Target, a MobA-like NTP transferase domain-containing protein from Bacillaceae: MTGIFAVILASGQSTRMGTPKLLLPWKGISIIEHILSNTFLFPFEGVKVVVPDSNVPLKRIVSTFPCDPINNHYPELGMGYSLSLAIRSLPPDAQAALILLGDQPKLHSDDIQNICESFLQKFLTKNEKSIIQMKYRDGFVGHPTLFSSHFFRELASINGDKGGKDIIRNNRRFLSHCLSEYPYPKDIDTPEDYQRLMIEGD

Starting nanobody (VHH): QVQLQESGGGLVEAGGSLRLSCLGSGLIDSFDSVGWFRQAPGKEREFVASILLDEDFTNYADSVKGRFTISRDNAKNTVYLQMSSLKPEDTAVYYCAGNEEWSSIVWGQGTQVTVSS

Predicted starting complex, target first:
Amino acid sequence: MTGIFAVILASGQSTRMGTPKLLLPWKGISIIEHILSNTFLFPFEGVKVVVPDSNVPLKRIVSTFPCDPINNHYPELGMGYSLSLAIRSLPPDAQAALILLGDQPKLHSDDIQNICESFLQKFLTKNEKSIIQMKYRDGFVGHPTLFSSHFFRELASINGDKGGKDIIRNNRRFLSHCLSEYPYPKDIDTPEDYQRLMIEGD
Amino acid sequence: QVQLQESGGGLVEAGGSLRLSCLGSGLIDSFDSVGWFRQAPGKEREFVASILLDEDFTNYADSVKGRFTISRDNAKNTVYLQMSSLKPEDTAVYYCAGNEEWSSIVWGQGTQVTVSS
């Protein structure tokens, strides 16, 4: 994955869970470890993980992987701010950033592979600015989302909770979709979401 | 967070038509996508149709292609599912759902559609 950096956003607040959701176990490892393990199946140029500074157990888990943890001292500023921190940390020769959410343990590794391959094919043929968004079998769009480096200045300037959507809306002519054969990967946001994940087992 | 409310379900004869509505408590265009799902008794919830709001791009399950149409009306803050040529196997509870960049999928409460033979 030459020139592509993975950015894992793991600084979201667990206010509706009442507990640190990314530390909850599923299939023998924590929710965050599922995303990390899937990401490290692929030779990204680098992996950035944005973590809340106050979550010491999460920081310890993240440190067991060969990634660059980015400490977020203001997680209350929202996920757009978390993204901007990671983008500002990228080296100047980075060609793209793949944005992943830390709370989607059912994300399939084929989707990571296919979105990155879609970028590399487009980059080789046209070298044009590109936004690639996952489109799932159930018609929903979302993360992972890939931004070519042409968007890094705008991404680095995000200072609120809503971030990538406004950039996508203003740049629809550069937007394409990577089609997934899987349904939208459930994120874990409430105790009911976690209970469903444990019951389904899949 | 925007909440979603379905309406328009009911009893209809096979071959008939029905229009479902999905009304948002706030601006529905805050979502990236809005879709319809259905769940028959004893079955898993399945995808029916979706609309990508920024592009008005629509997608349909194979079982409903050509019979169902998803659309939106921004002035009424509503997404519609027009169902025609209904079959008994379309009988289910129909759910509206939407997603945003950072959020879980928001689900409505569901509306019953019953197609009699």

The site centres on a target strand carrying Gly139, Phe140 and Val141. Around it lie the basic Lys135, Lys165, Arg169 and Arg172, and a loop bearing Tyr184 and Asp187. Numbering runs sequentially along each chain, without an antibody scheme.

All structures and effects on binding come from a model's predictions, and none has been measured. Each mutant is built on and compared with the parent sequence, the best design up to that point.

## Mutant 1: S50L, D54E

In the binder's CDR2, Ser50 hydrogen bonds to the backbone of target Gly139, while Asp54 forms a salt bridge with Arg169 and touches Arg172. The modelled interaction gets much weaker, with no reliable placement of the nanobody. Leucine cannot replace the serine hydroxyl, though either mutation could be responsible.

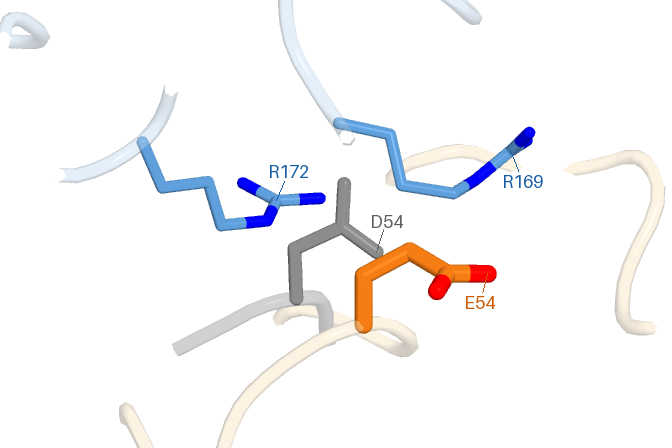
D54E beside target Arg169 and Arg172, with the old side chain gray, the new one orange and target residues blue. These views use one predicted model apiece and draw its polar contacts as dashes; only those that persist from model to model count as bonds in the text.

## Mutant 2: S103F

Ser103 in CDR3 only grazes target Tyr184 and Asp187. The predicted effect is strongly negative, and the binding mode becomes uncertain. A lightly engaged serine may still have too little room around it for a ring.

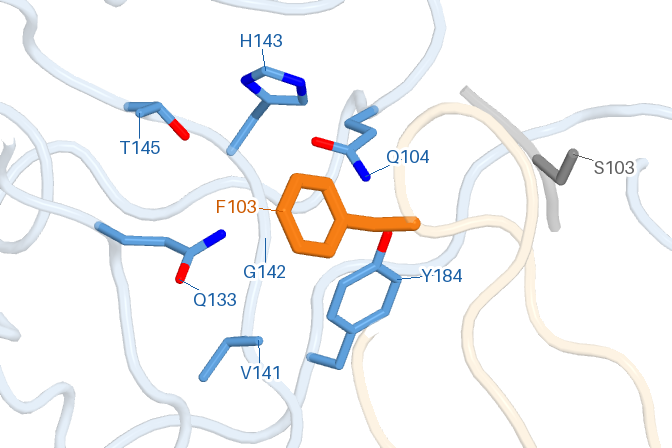
S103F overlaid on the parent pose, near target Gln133, His143 and Tyr184.

## Mutant 3: D54N, E101N

Binder Asp54 pairs with target Arg169, and CDR3's Glu101 lies against His143 while hydrogen bonding to the backbone of Gly164 and Lys165. This mutant scores far below the parent and has no dependable pose. Losing acids beside a basic surface could matter, as could the shorter reach at 101.

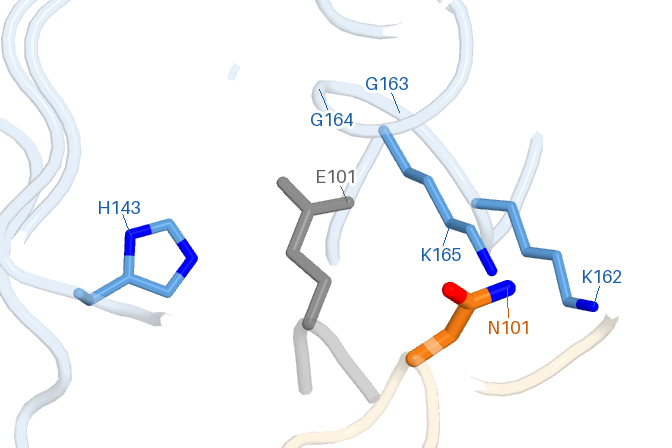
E101N overlaid on the parent pose, near target His143, Gly164 and Lys165.

## Mutant 4: S103W

Tryptophan replaces the CDR3 serine that brushes target Tyr184 and Asp187. It is expected to reduce affinity sharply. As with phenylalanine, the model cannot settle on a complex, which again suggests crowding.

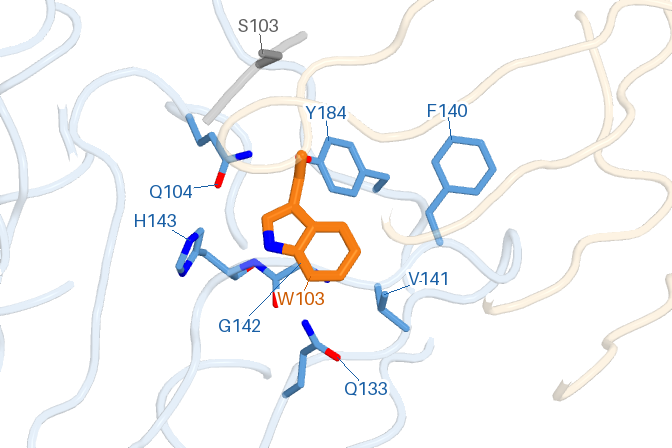
S103W overlaid on the parent pose, near target Phe140, His143 and Tyr184.

## Mutant 5: E55D

Glu55 in CDR2 makes marginal contact with target Arg172, Leu175 and His177. Shortening it weakens the modelled interaction and leaves the pose in doubt. The charge is unchanged, and such faint contacts do not explain the loss.

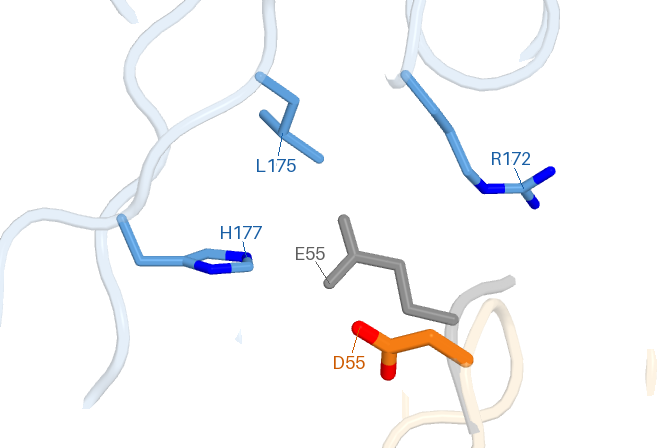
E55D with target Arg172, Leu175 and His177.

## Mutant 6: E100Y

CDR3's Glu100 has no consistent partner on the target. With tyrosine there, the design scores far below the parent and is not docked convincingly. No lost contact accounts for this, though the acid might favor the basic surroundings or support the loop's shape.

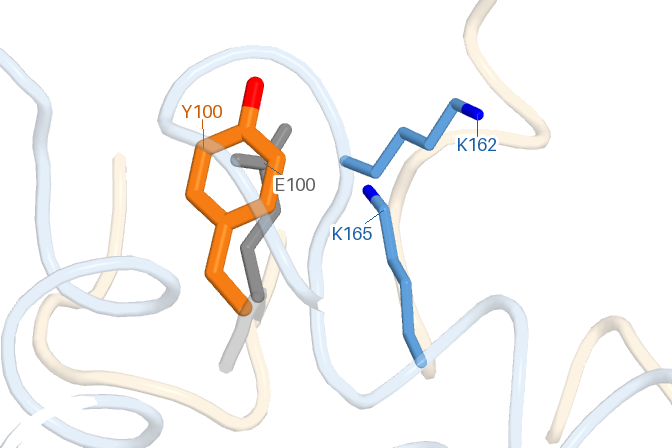
E100Y with target Lys162 and Lys165.

## Mutant 7: S33W, D54M, S104F

Ser33 in CDR1 rests on target Phe140 and hydrogen bonds to the Val141 backbone. Binder Asp54 pairs with Arg169, and Ser104 in CDR3 bonds to Asp187. The predicted effect is heavily negative, with no trustworthy pose. Large hydrophobic groups replace small polar ones throughout, so both crowding and lost polar bonds are plausible.

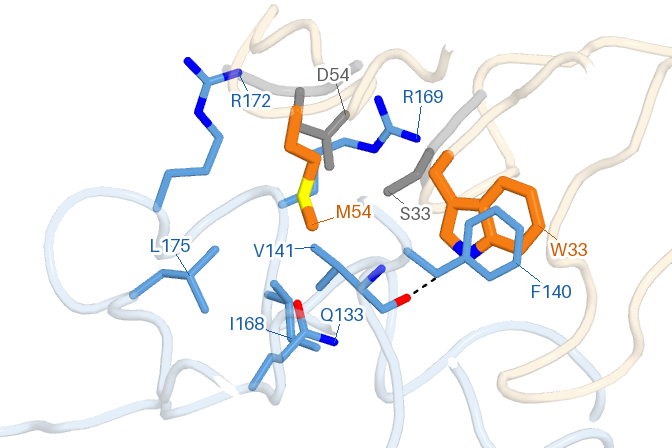
D54M and S33W with target Phe140, Val141, Arg169 and Arg172.

## Mutant 8: N99Y, E101N

In CDR3, Asn99 touches target Phe140 and bonds to the Val141 backbone, while Glu101 reaches the backbone of Gly164 and Lys165. The pair is expected to reduce affinity greatly, and the model finds no clear arrangement. E101N also appears in mutant 3, but is never tested alone.

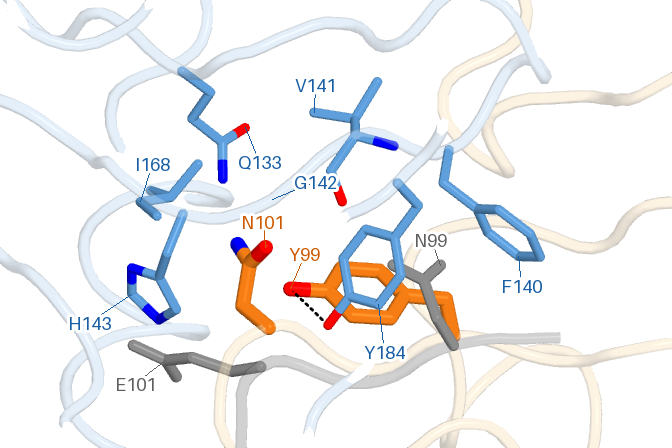
E101N and N99Y with target Phe140, Val141, His143 and Tyr184.

## Mutant 9: D32E, S50L, S104E

Asp32 in CDR1 forms a salt bridge with target Lys165, and binder Ser50 and Ser104 hydrogen bond to Gly139 and Asp187, respectively. The modelled interaction becomes far weaker and its geometry unreliable. Repulsion between the new Glu104 and target Asp187 is one possible cause.

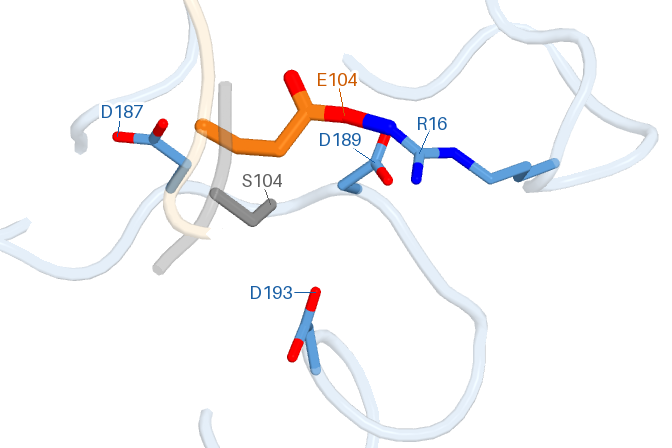
S104E with target Arg16, Asp187 and Asp189.

## Mutant 10: L52R, I105F

Leu52 in CDR2 covers target Val141, and Ile105 in CDR3 sits against Phe140 and Tyr184. The mutant scores well below the parent, without a credible pose. Arginine may bring charge into a nonpolar contact, or the rigid ring may fit poorly between the target's aromatics.

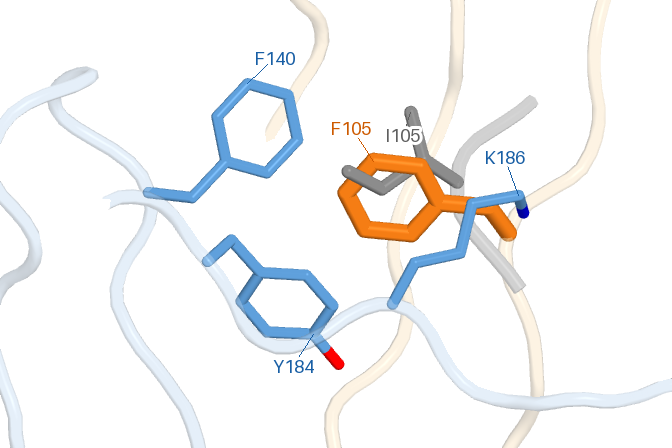
I105F with target Phe140, Tyr184 and Lys186.

## Mutant 11: G98N, S103E

Both CDR3 residues touch the target lightly, Gly98 at Phe140 and Ser103 at Tyr184 and Asp187. The predicted effect is negative, so the starting design remains the parent. The pose is unresolved. Both mutations add bulk, and Glu103 may also be repelled by target Asp187.

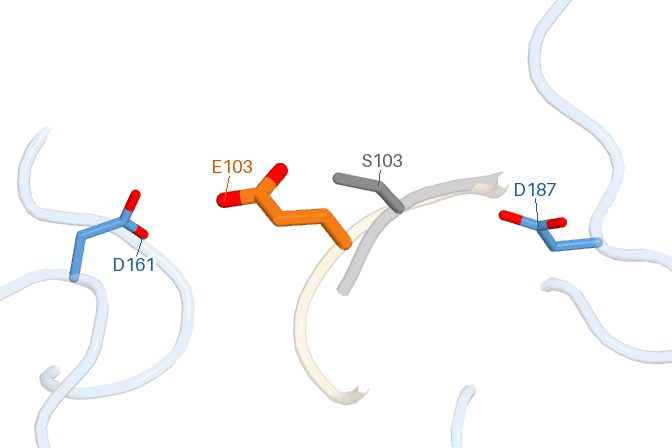
S103E with target Asp161 and Asp187.

## Mutant 12: D54Y, E101A, I105M

Binder Asp54 engages target Arg169 and Arg172, Glu101 contacts His143, Gly164 and Lys165, and Ile105 meets Phe140 and Tyr184. The modelled interaction gets much stronger, and this mutant becomes the parent.

The nanobody shifts position. Its Tyr54 lies along target Arg172 and Leu175 and hydrogen bonds to His177. Ala101 nestles against Gly142, with its backbone bonded to His143, and Met105 keeps the isoleucine's aromatic partners. Binder Ser50 now touches Phe140.

There are apparent costs. The binder loses the Asp32 salt bridge, the Asn99 bond to Val141 and the Phe37 contact with Asp138. Its framework Glu44 and Arg45 also approach like charges, target Glu200 and Arg196. Closer fit along the strand and the tyrosine's broad contact may outweigh these, but no single mutation can take the credit.

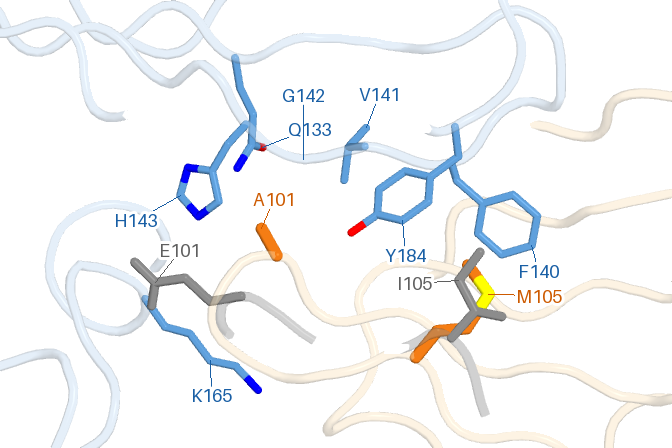
E101A and I105M with target Phe140, Gly142, His143 and Tyr184.

## Mutant 13: Y54W, F57M, N99I

Binder Tyr54 bonds to target His177, and CDR2's Phe57 leans on Lys135. Asn99 now touches Phe140 and bonds to Tyr184. These mutations are expected to reduce affinity and are not kept.

Trp54 contacts target Val141 and Arg172 but gives up Leu175 and His177, and Met57 scarcely reaches Lys135. Ile99 keeps both aromatic neighbors without the hydrogen bond. Binder Phe47 gains contact with Phe140 as Met105 loses it. Nonpolar contact seems a poor exchange for the polar bonds.

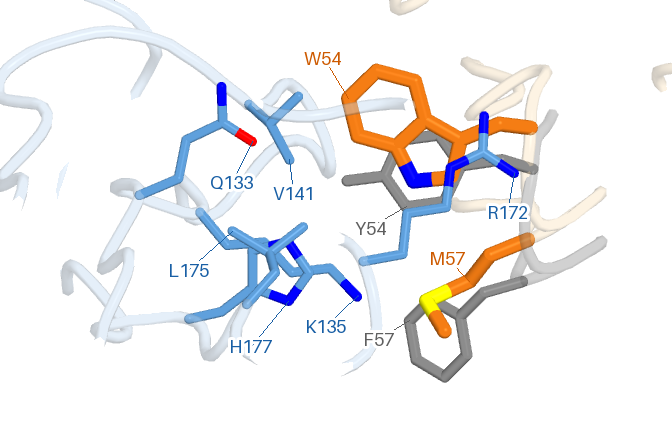
Y54W and F57M with target Lys135, Val141, Arg172 and His177.

## Mutant 14: N99D

The amide of binder Asn99 sits against target Phe140 and Tyr184, bonding to the latter. Its acid counterpart scores far below the parent and yields no firm pose. The shapes are nearly identical, so the likely problem is burying a charge beside aromatic rings or losing a hydrogen bond donor.

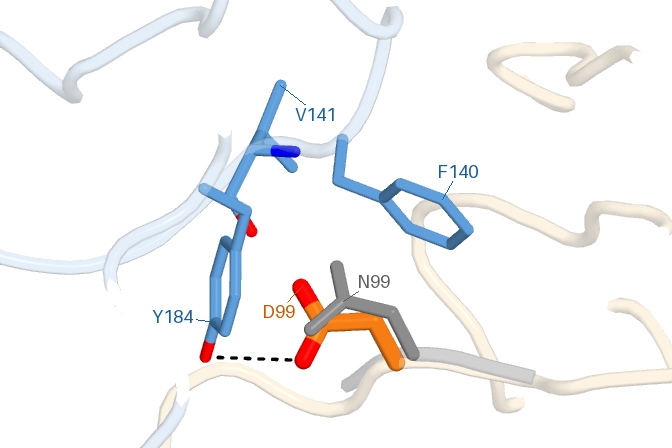
N99D with target Phe140, Val141 and Tyr184.

## Mutant 15: D32M, G35P, Y54D

In CDR1, Asp32 now touches target Val141 and Gly35 skims Phe140. Binder Tyr54 spans Arg172, Leu175 and His177. The predicted effect is strongly negative, and the placement is uncertain. Aspartate cannot cover the tyrosine's surface, and proline may distort the binder's strand, so the cause is ambiguous.

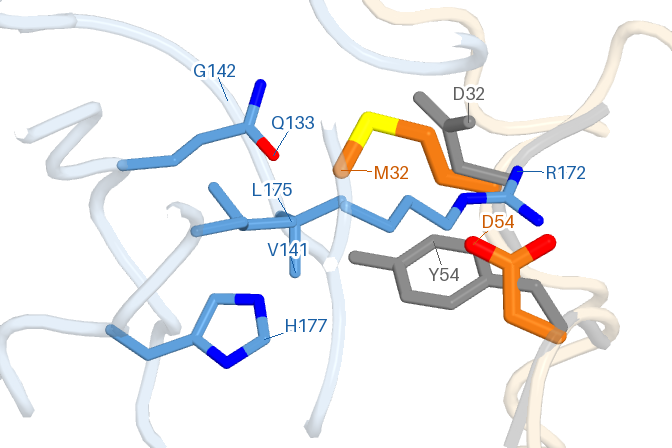
Y54D and D32M overlaid on the parent pose, near target Val141, Arg172, Leu175 and His177.

## Mutant 16: S33T

In the current pose, binder Ser33 bonds to the backbone of target Gly139 and rests on Phe140. Threonine is expected to enhance affinity and joins the parent sequence. It keeps both contacts, while binder Ser30 gains a backbone bond to Arg169 and Asn59 meets Gly139. The added methyl probably fills space or steadies CDR1 without sacrificing the hydroxyl.

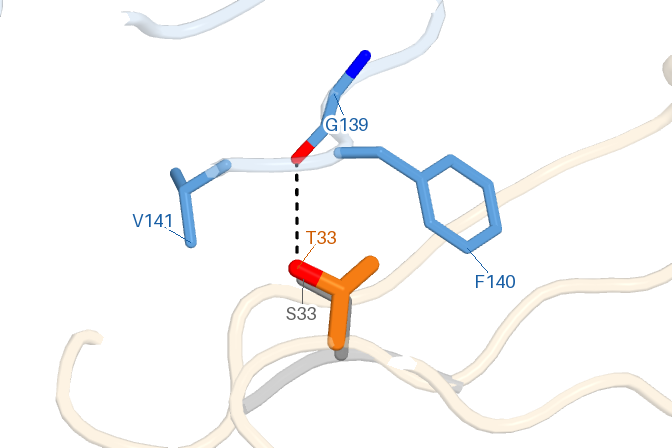
S33T with target Gly139, Phe140 and Val141.

## Mutant 17: F57S, A101Q

Binder Phe57 by now only brushes target Lys135, and Ala101 lies against Gly142 and His143. The modelled interaction gets stronger, and both mutations are kept.

Ser57 hydrogen bonds to target Lys135. Gln101 retains the alanine's contacts and adds bonds to Gln133, His143 and Thr145. Binder Tyr54 also bonds to Gln133, although Ser30 loses Arg169. Both new side chains appear to suit their polar neighbors, but their contributions cannot be separated.

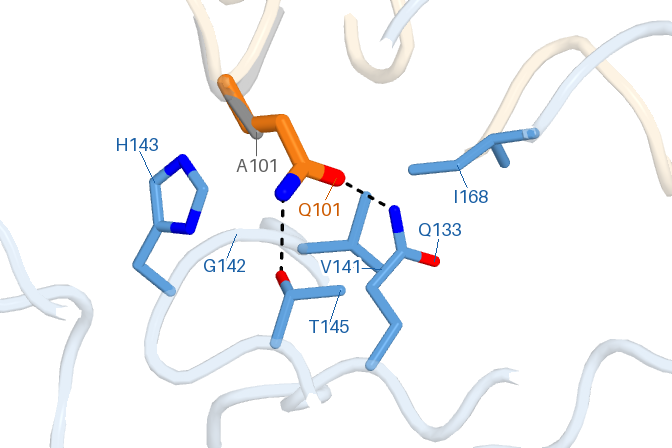
A101Q with target Gln133, Gly142, His143 and Thr145.

## The resulting design

Mutant 17 is the best overall. It carries S33T, D54Y, F57S, E101Q and I105M relative to the start, scores far above it and has a confidently predicted interface.

Final sequence: QVQLQESGGGLVEAGGSLRLSCLGSGLIDSFDTVGWFRQAPGKEREFVASILLYEDSTNYADSVKGRFTISRDNAKNTVYLQMSSLKPEDTAVYYCAGNEQWSSMVWGQGTQVTVSS

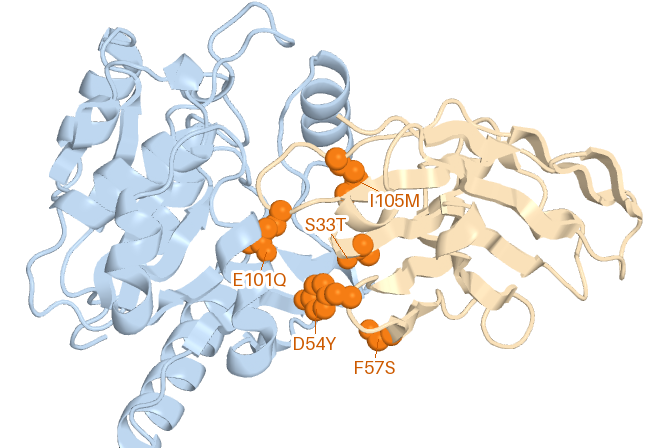
The final complex, with the target pale blue, the binder pale orange and side chains that differ from the start as orange spheres.

## What this target wants

The predictions favor close coverage of target Phe140, provided by binder Thr33, Phe37, Ser50, Asn99 and Met105, with Leu52 over Val141. Position 33 suits a small hydroxyl residue and 99 a neutral amide that bonds to Tyr184. A flexible hydrophobic chain fits at 105. The binder's Trp102, never mutated, appears to anchor CDR3 among target Met79, Leu83, Ile99, Phe147 and Ile168.

Around this core, the favored design uses neutral hydrogen bonding groups. Tyrosine at 54 lies along target Arg172 and Leu175 and bonds to Gln133 and His177. Glutamine at 101 reaches Gln133, His143 and Thr145. Serine at 57 meets Lys135, which also pairs with binder Glu55, and serine at 104 bonds to Arg16 and Asp189.

The clearest changes to avoid, each predicted to be unfavorable on its own, are large aromatics at 103, tyrosine at 100 and aspartate at 55 or 99. Enlarging the serines at 50 and 104 also looks risky, though that evidence comes only from combined mutations.